# Editing a nanobody against a Heliobacterium HPt domain

The nanobody covered a helical surface of an HPt domain-containing protein from Heliobacterium, where leucine, valine and phenylalanine side chains lay among polar and charged ones. Every structure and every effect on binding described here came from computation, not experiment.

Target sequence: MGYSIEEAAAALTLAPEDLQDIFEAFFAEAAETLERCEPAIRNGDFAMLGELVHDLKGSASNLRMEQVRELAYQLELAAKEGNMEKIQTDFSKLSLEVVRLKEQIQRYYE

Starting nanobody: DVQLQESGGGLVQAGGSLRLSCAASGSSLSKLDVGWWRQAPGKEREFVARIIGGWLTWLADSVKGRFTISIDSAENTLALQMNRLKPEDTAVYYCFAFEDEEYWGQGTQVTVSS

Predicted complex (target, then binder):
């Protein structure tokens, strides 16, 4: 089962209409964060990568975005291990899940 | 199973432009991690440009301001617009996609003469 906006709204004691601006802010911030992750990976700055994905993990958790949270956590672990192959794979997976979720949420409010 | 085929390479004078294209089959490029890498003779393959999910984009520092990456979702093609080309851009350019594993095209030669 995928992400449910109605379940997330209920869990946060909000109406779905109240979440629309919050989602827009989340995805703007997530894009900015992911844009900084890629050069951090290329430069081997795994400390910066870890900080960036830790912040994204927290923001996703606050909105009950469990798949984004889990993928951010896996990338955070990969960064601590310094495992470049796992970092590349997990970064791709996290970024694609953020895009998928963004598109799902956009369709919901159309 | 993703299959990729590049086109649009050729010989161009310094300062000129080329547009590379990569046709994909087997999956939608707008749902993939895709990009362009290049390899000059005797050198390691190097990153050029990347676009993930049709949304997030990156360019190598050496090509920023000159190259643009894009996806045409209707045609399922990845494009690289290359402007103000320099002799050091001479290389074989490879289309790349990731979907649980790596997929590479055959490459297309770009030669920039001075």
């Amino acid at each position: 089962m995928g992400y449910s906006i109605e379940e997330a709204a209920a869990a946060l004691t909000l109406a779905p209409e109240d979440l629309q601006d919050i989602f827009e802010a989340f995805f703007a911030e997530a894009a900015e964060t992911l844009e900084r992750c890629e050069p951090a990976i290329r430069n081997g700055d795994f400390a910066m990568l870890g900080e960036l994905v830790h912040d994204l993990k927290g923001s996703a958790s606050n909105l009950r975005m469990e798949q984004v949270r889990e993928l951010a956590y896996q990338l955070e672990l990969a960064a601590k291990e310094g495992n470049m192959e796992k970092i590349q794979t997990d970064f791709s997976k996290l970024s694609l899940e953020v895009v998928r979720l963004k598109e799902q949420i956009q369709r919901y409010y159309e | 199973d993703v299959q990729l085929q590049e086109s649009g390479g050729g010989l161009v004078q310094a300062g000129g432009s080329l547009r590379l294209s990569c046709a994909a089959s087997g999956s939608s490029l707008s749902k993939l991690d895709v990009g362009w890498w290049r390899q000059a003779p005797g050198k390691e393959r190097e990153f050029v440009a990347r676009i993930i999910g049709g949304w997030l984009t990156w360019l190598a520092d050496s090509v920023k301001g000159r190259f643009t990456i894009s996806i045409d979702s209707a045609e399922n093609t990845l494009a690289l617009q290359m402007n103000r080309l320099k002799p050091e851009d001479t290389a074989v350019y490879y289309c790349f996609a990731f979907e649980d594993e790596e997929y590479w095209g055959q490459g297309t030669q770009v030669t920039v003469s001075s």

Residues are numbered sequentially along each chain, not by an antibody scheme. Each candidate was built from, and compared with, the best design so far, called the baseline.

## Ser28→Asn/Trp58→Ile

Binder Ser28, in CDR1, had no steady contact. Trp58, in CDR2, lay against target Glu35, Glu38 and Phe91 and hydrogen-bonded to the Glu35 backbone.

This candidate was predicted to bind more strongly and became the baseline. Asn28 also stayed clear of the target, while Ile58 kept both glutamate contacts without the hydrogen bond. The smaller side chain may have let its neighbors settle, since binder Phe47 now reached target Glu38.

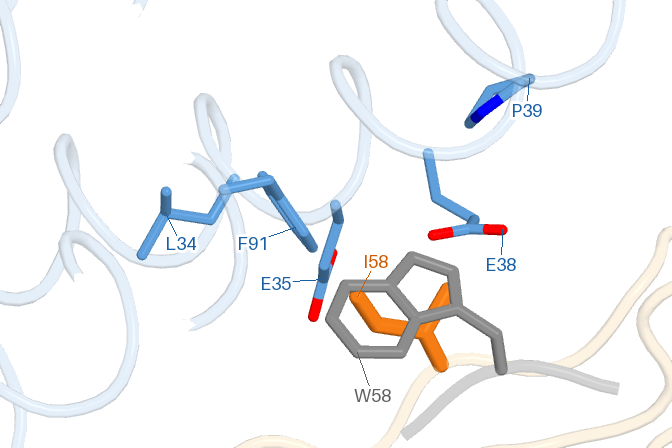
Trp58→Ile near target Glu35, Glu38 and Phe91, with the old side chain gray, the new one orange and target residues blue. Throughout, dashed lines are the polar contacts of just the one model drawn; the description keeps to bonds found in a majority of the models.

## Ile52→Thr/Gly53→Arg

In CDR2, Ile52 rested on target Ser95 and Leu96, and Gly53 only grazed Leu96, Val99 and Glu103.

The pair was beneficial for predicted binding and was carried forward. Thr52 kept those contacts and added target Val99. Arg53 lay along Leu96, Val99 and Arg100 and formed a salt bridge with Glu103. Arginine plausibly suited this spot because its hydrocarbon stem can cover nonpolar surface while its tip reaches an acid.

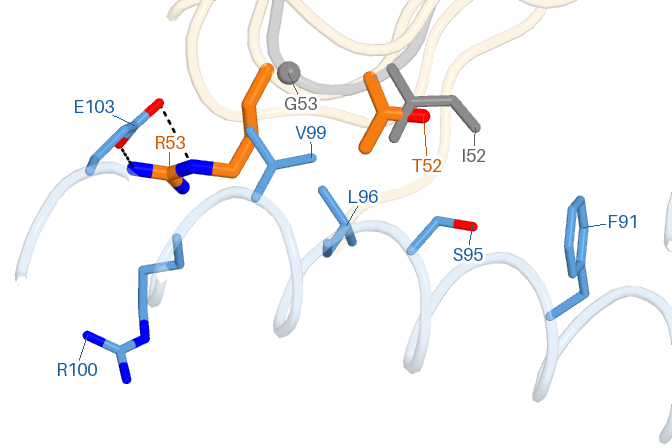
Ile52→Thr/Gly53→Arg beside target Ser95, Leu96, Val99, Arg100 and Glu103.

## Leu32→Lys/Arg50→Gln/Arg53→Ile

Leu32, in CDR1, brushed target Leu96. Arg50, in CDR2, paired with target Glu38, leaned on Phe91 and hydrogen-bonded to Ser92, while Arg53 bridged to Glu103.

This binder was expected to bind far less avidly than the baseline. No reliable pose emerged, perhaps because both salt bridges were removed at once.

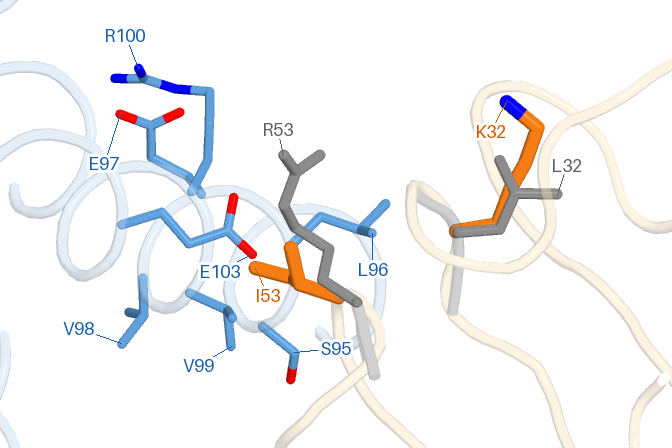
Arg53→Ile/Leu32→Lys placed on the baseline pose, near target Leu96, Val99 and Glu103.

## Thr57→Ile/Glu102→Phe

Thr57, in CDR2, grazed target Glu35, and Glu102, in CDR3, grazed target Gln88.

Predicted binding deteriorated sharply. Ile57 now lay near target Gln88 and Phe102 against Val99, while binder Arg50 lost its hydrogen bond to target Ser92. Such different partners suggested that the whole nanobody had reoriented.

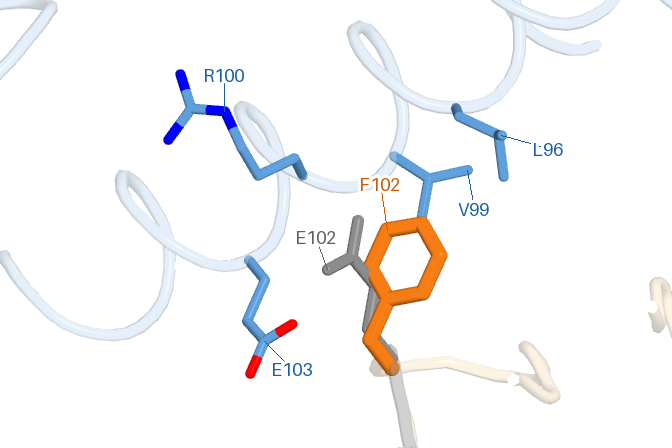
Glu102→Phe near target Leu96, Val99 and Arg100, with the old binder laid onto the new pose.

## Asp33→Glu/Thr52→Trp

Asp33, in CDR1, hydrogen-bonded to target Ser92 and touched Leu96. Thr52 sat against target Ser95, Leu96 and Val99.

The binder ended up with much worse predicted binding and no dependable placement. Both edits enlarged side chains already touching the helix, so crowding was a likely cause.

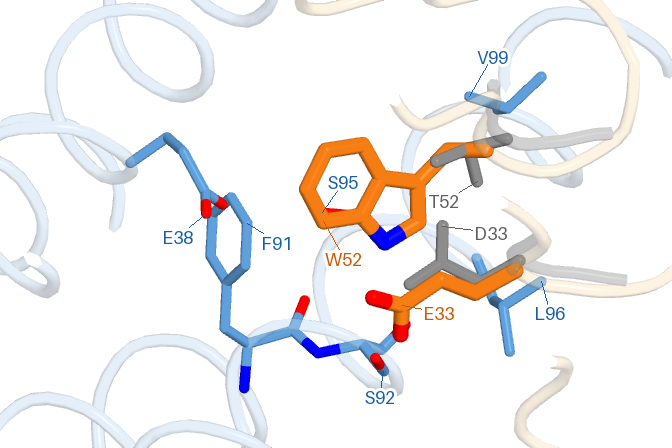
Thr52→Trp/Asp33→Glu placed on the baseline pose, near target Ser92, Ser95, Leu96 and Val99.

## Trp55→Tyr/Thr57→Asn/Phe98→Leu

Trp55, in CDR2, covered target Ala31, Val99 and Lys102, and Thr57 skimmed Glu35. Phe98, in CDR3, spanned target Thr89, Ser92, Lys93 and Leu96.

Computed affinity was far lower than the baseline's, and the pose was uncertain. Shrinking two aromatic side chains may have sacrificed too much buried surface.

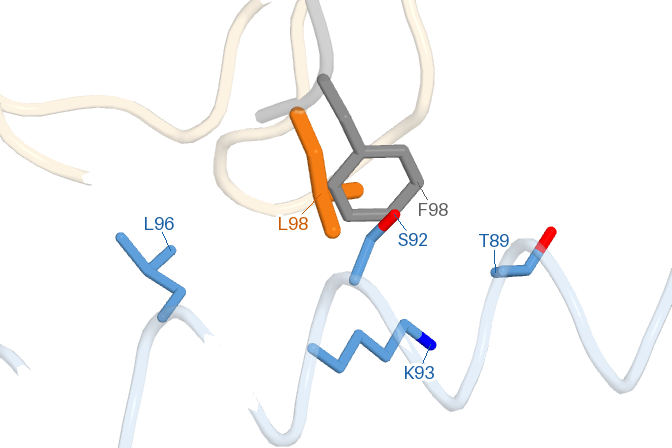
Phe98→Leu beside target Thr89, Ser92, Lys93 and Leu96.

## Arg50→Tyr/Thr57→Tyr

Binder Arg50 engaged target Glu38, Phe91 and Ser92, whereas Thr57 hardly met Glu35.

This candidate was predicted to bind much less strongly and found no convincing pose. A rigid, neutral ring probably could not reproduce arginine's polar contacts, although Tyr57 may have contributed.

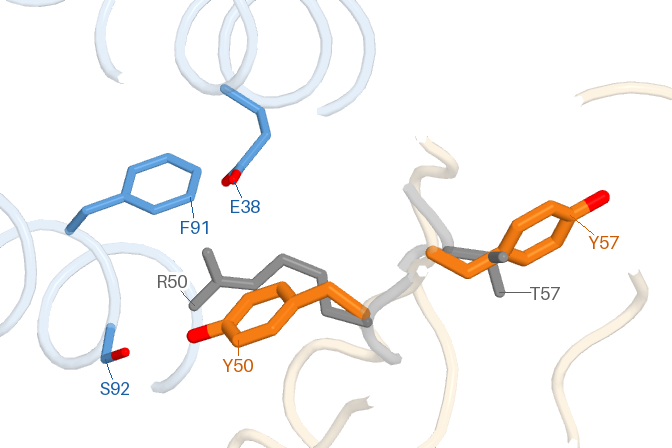
Arg50→Tyr/Thr57→Tyr placed on the baseline pose, near target Glu38, Phe91 and Ser92.

## Arg50→Tyr/Trp55→Glu

Tyrosine again replaced the arginine facing target Glu38, Phe91 and Ser92, while glutamate replaced the tryptophan over Ala31, Val99 and Lys102.

The combination was very harmful to predicted binding, leaving the pose unresolved. Besides the change at position 50, placing a carboxylate over nonpolar surface was probably costly.

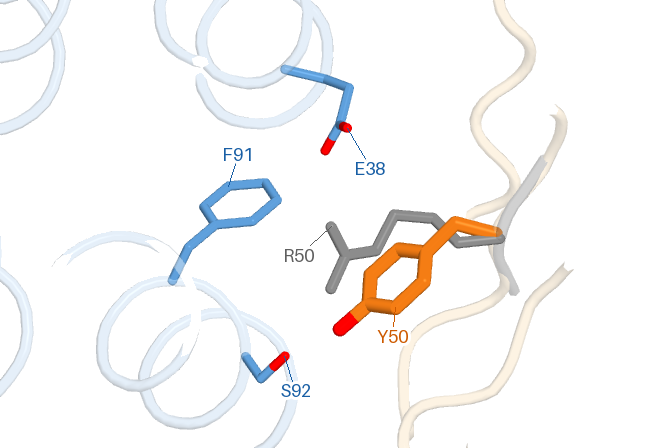
Arg50→Tyr placed on the baseline pose, beside target Glu38, Phe91 and Ser92.

## Arg53→Trp/Leu56→Ala

Arg53 stretched across target Leu96, Val99 and Arg100 to Glu103. Leu56, in CDR2, nestled against target Ala31 and Leu34.

This binder was expected to bind far less avidly, and it could not be placed with confidence. Tryptophan cannot form a salt bridge, and alanine was probably too short to replace leucine's packing.

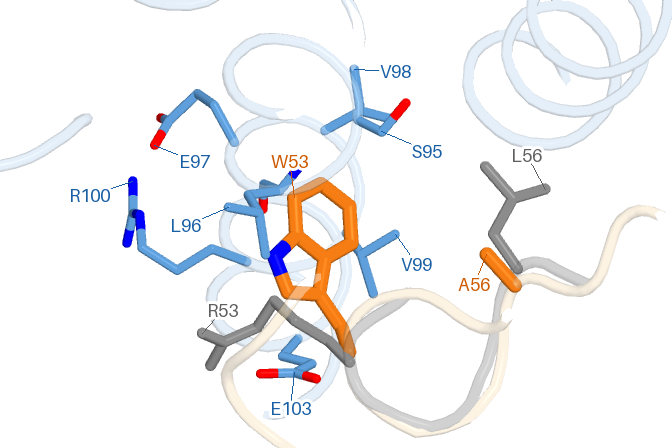
Arg53→Trp/Leu56→Ala placed on the baseline pose, near target Leu96, Val99, Arg100 and Glu103.

## Thr52→Ile/Thr57→Ile/Glu102→Phe

Thr52 contacted target Ser95, Leu96 and Val99, while Thr57 and Glu102 lightly touched target Glu35 and Gln88, respectively.

Predicted binding improved, and this candidate became the baseline. Ile52 kept threonine's partners, Ile57 stayed marginal, and both Phe102 and binder framework residue Trp37 pressed against target Gln88.

The same edits at positions 57 and 102 had fared badly with Thr52, so restoring isoleucine made the difference in this background. Its greater hydrophobicity may have held the loop in place on target Leu96 and Val99.

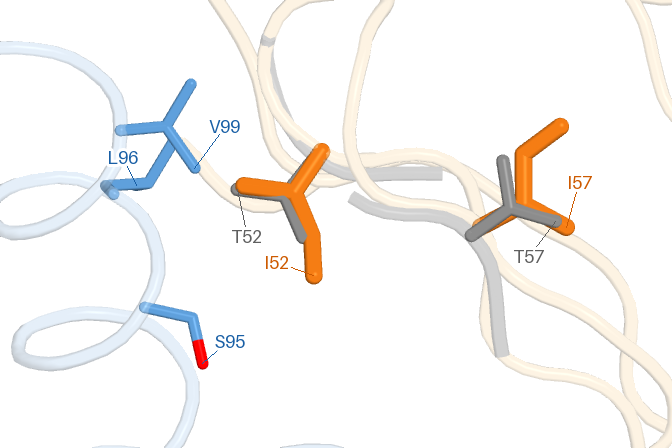
Thr52→Ile/Thr57→Ile, with target Ser95, Leu96 and Val99.

## Arg53→His/Leu56→Gln

Binder Arg53 still paired with target Glu103, and Leu56 still met target Ala31 and Leu34.

The binder ended up far worse in predicted binding, with no trustworthy pose. Histidine, shorter and mostly neutral, probably gave up the salt bridge, while glutamine brought a polar group to a hydrophobic patch.

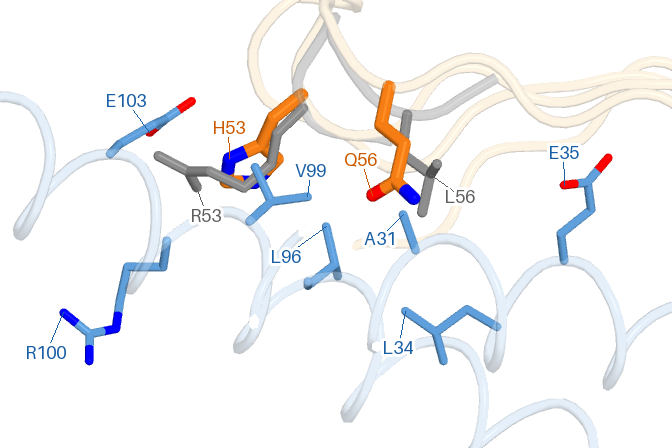
Arg53→His/Leu56→Gln near target Ala31, Leu34, Val99 and Glu103.

## Leu32→Trp/Arg50→Lys/Ile58→Asp

Leu32 skimmed target Leu96. In this baseline, Arg50 touched target Phe91 and hydrogen-bonded to Ser92, and Ile58 lay against Glu35, Glu38 and Phe91.

Modelled affinity was far lower, and no clear pose emerged. Repulsion between Asp58 and the target glutamates was plausible, though the edits could not be separated.

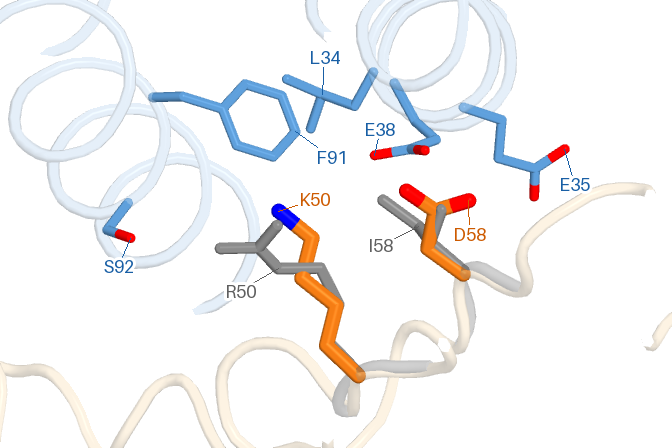
Ile58→Asp/Arg50→Lys placed on the baseline pose, near target Glu35, Glu38, Phe91 and Ser92.

## Arg50→Lys/Leu56→Phe

Binder Arg50 contacted target Phe91 and Ser92, and Leu56 contacted Ala31 and Leu34.

This candidate was predicted to bind less strongly. Lys50 kept Phe91 but lost the Ser92 hydrogen bond. Phe56 additionally reached target Val99, while binder Trp55 left Ala31 for Glu103 and Ile58 lost Phe91. The larger ring may have displaced its neighbors.

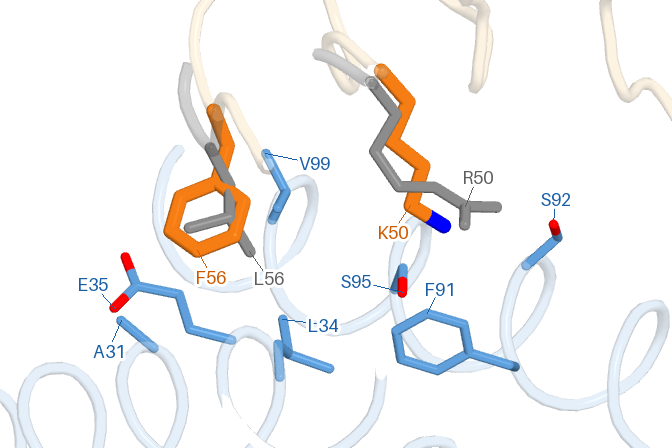
Leu56→Phe/Arg50→Lys among target Ala31, Leu34, Phe91, Ser92 and Val99.

## Trp55→Phe/Ile58→Lys

Trp55 lay over target Ala31, Val99 and Lys102, and Ile58 over Glu35, Glu38 and Phe91.

The edits were very harmful to predicted binding and gave no credible pose. Lysine offered the glutamates an opposite charge, but this apparently could not offset losing isoleucine's compact shape, tryptophan's breadth, or both.

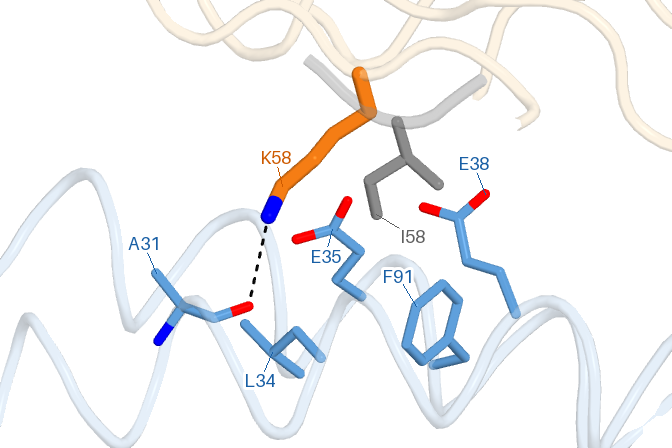
Ile58→Lys beside target Glu35, Glu38 and Phe91.

## Asp33→Gly/Ile57→Asn

Asp33 hydrogen-bonded to target Ser92 and touched Leu96, while Ile57 brushed Glu35.

This binder was expected to bind much less avidly. Gly33 only grazed Leu96, and Asn57 remained peripheral. The lost hydrogen bond was the likelier cause, and a new salt bridge between binder Glu46 and target Arg42 did not compensate.

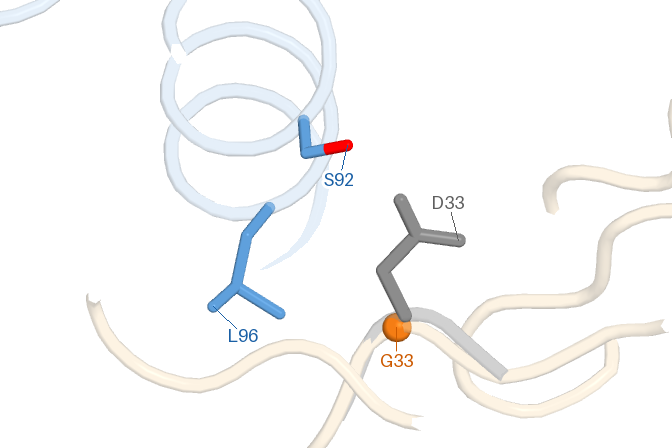
Asp33→Gly beside target Ser92 and Leu96.

## Leu32→Gln/Ile57→Thr

Binder Leu32 and Ile57 made only glancing contact with target Leu96 and Glu35, respectively.

Predicted binding remained comparable, and the baseline was retained. Gln32 and Thr57 touched the same partners just as lightly, suggesting that neither position needed to be hydrophobic.

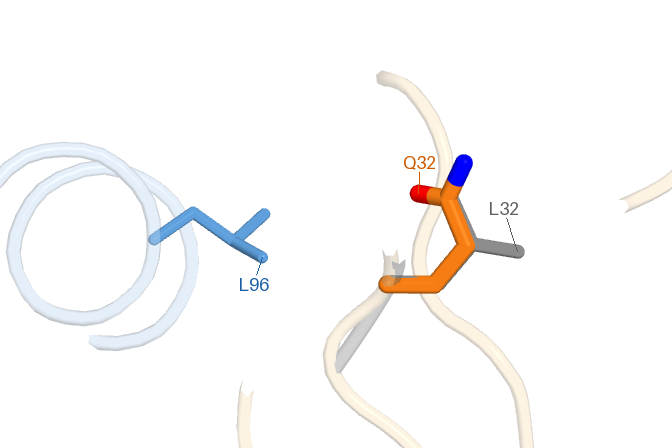
Leu32→Gln beside target Leu96.

## Trp55→Arg/Ile57→Leu/Phe102→Tyr

Trp55 covered target Ala31, Val99 and Lys102, Ile57 grazed Glu35, and binder Phe102 rested on Gln88.

The binder ended up with worse predicted binding. Arg55 kept Val99 and bridged to target Glu103, Tyr102 hydrogen-bonded to Ser92 and the Gln88 backbone, and Leu57 stayed marginal. However, contacts from position 55 to Ala31 and Lys102 vanished, as did those from binder Leu56 to Ala31 and Ile58 to Phe91. The polar gains apparently did not repay the lost packing.

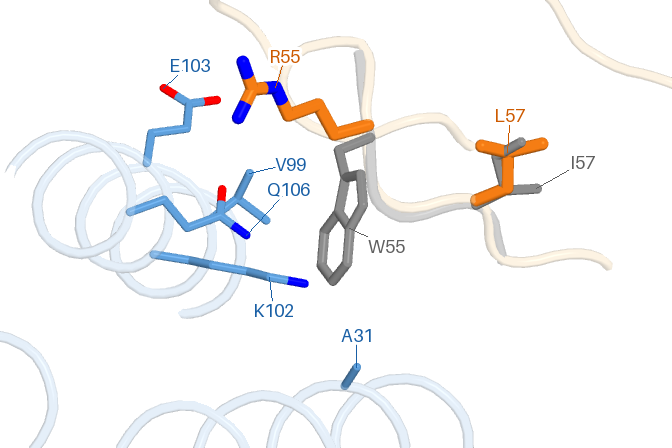
Trp55→Arg/Ile57→Leu near target Ala31, Val99, Lys102 and Glu103.

## The best design and what the target favored

The best design came from Thr52→Ile/Thr57→Ile/Glu102→Phe. Relative to the start, it carried Ser28→Asn/Gly53→Arg/Thr57→Ile/Trp58→Ile/Glu102→Phe. It had a confidently modelled interface and was predicted to bind far better.

Final nanobody: DVQLQESGGGLVQAGGSLRLSCAASGSNLSKLDVGWWRQAPGKEREFVARIIRGWLIILADSVKGRFTISIDSAENTLALQMNRLKPEDTAVYYCFAFEDEFYWGQGTQVTVSS

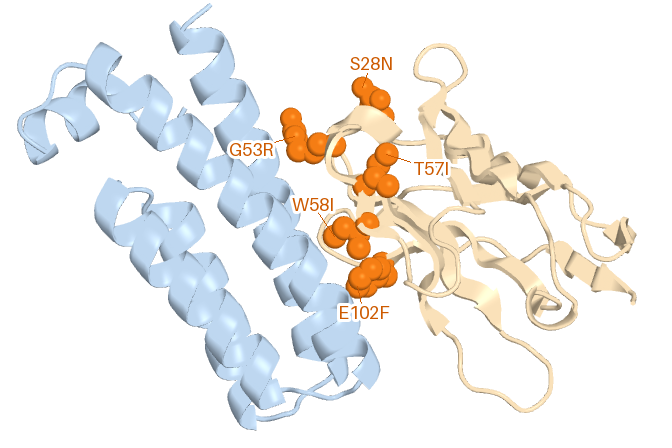
The final complex, with the target pale blue, the binder pale orange and side chains that differ from the start as orange spheres.

The predictions favored an interface carried largely by CDR2, although grouped edits left most individual contributions uncertain. Compact, hydrophobic Ile52 suited target Leu96 and Val99, and long, positive Arg53 reached Glu103. Broad Trp55 and aliphatic Leu56 covered the patch around target Ala31, while Ile58 fitted against Glu35, Glu38 and Phe91. Binder Asp33 and Arg50 supplied hydrogen bonds to target Ser92, with aromatic Phe98 alongside and Phe102 on Gln88. Binder positions 32 and 57 tolerated modest polar side chains.

The predictions disfavored candidates that replaced either arginine, Asp33 or Trp55, enlarged position 52 to tryptophan, exchanged Leu56, or put a charge at position 58. New polar contacts were a poor trade when established packing was lost.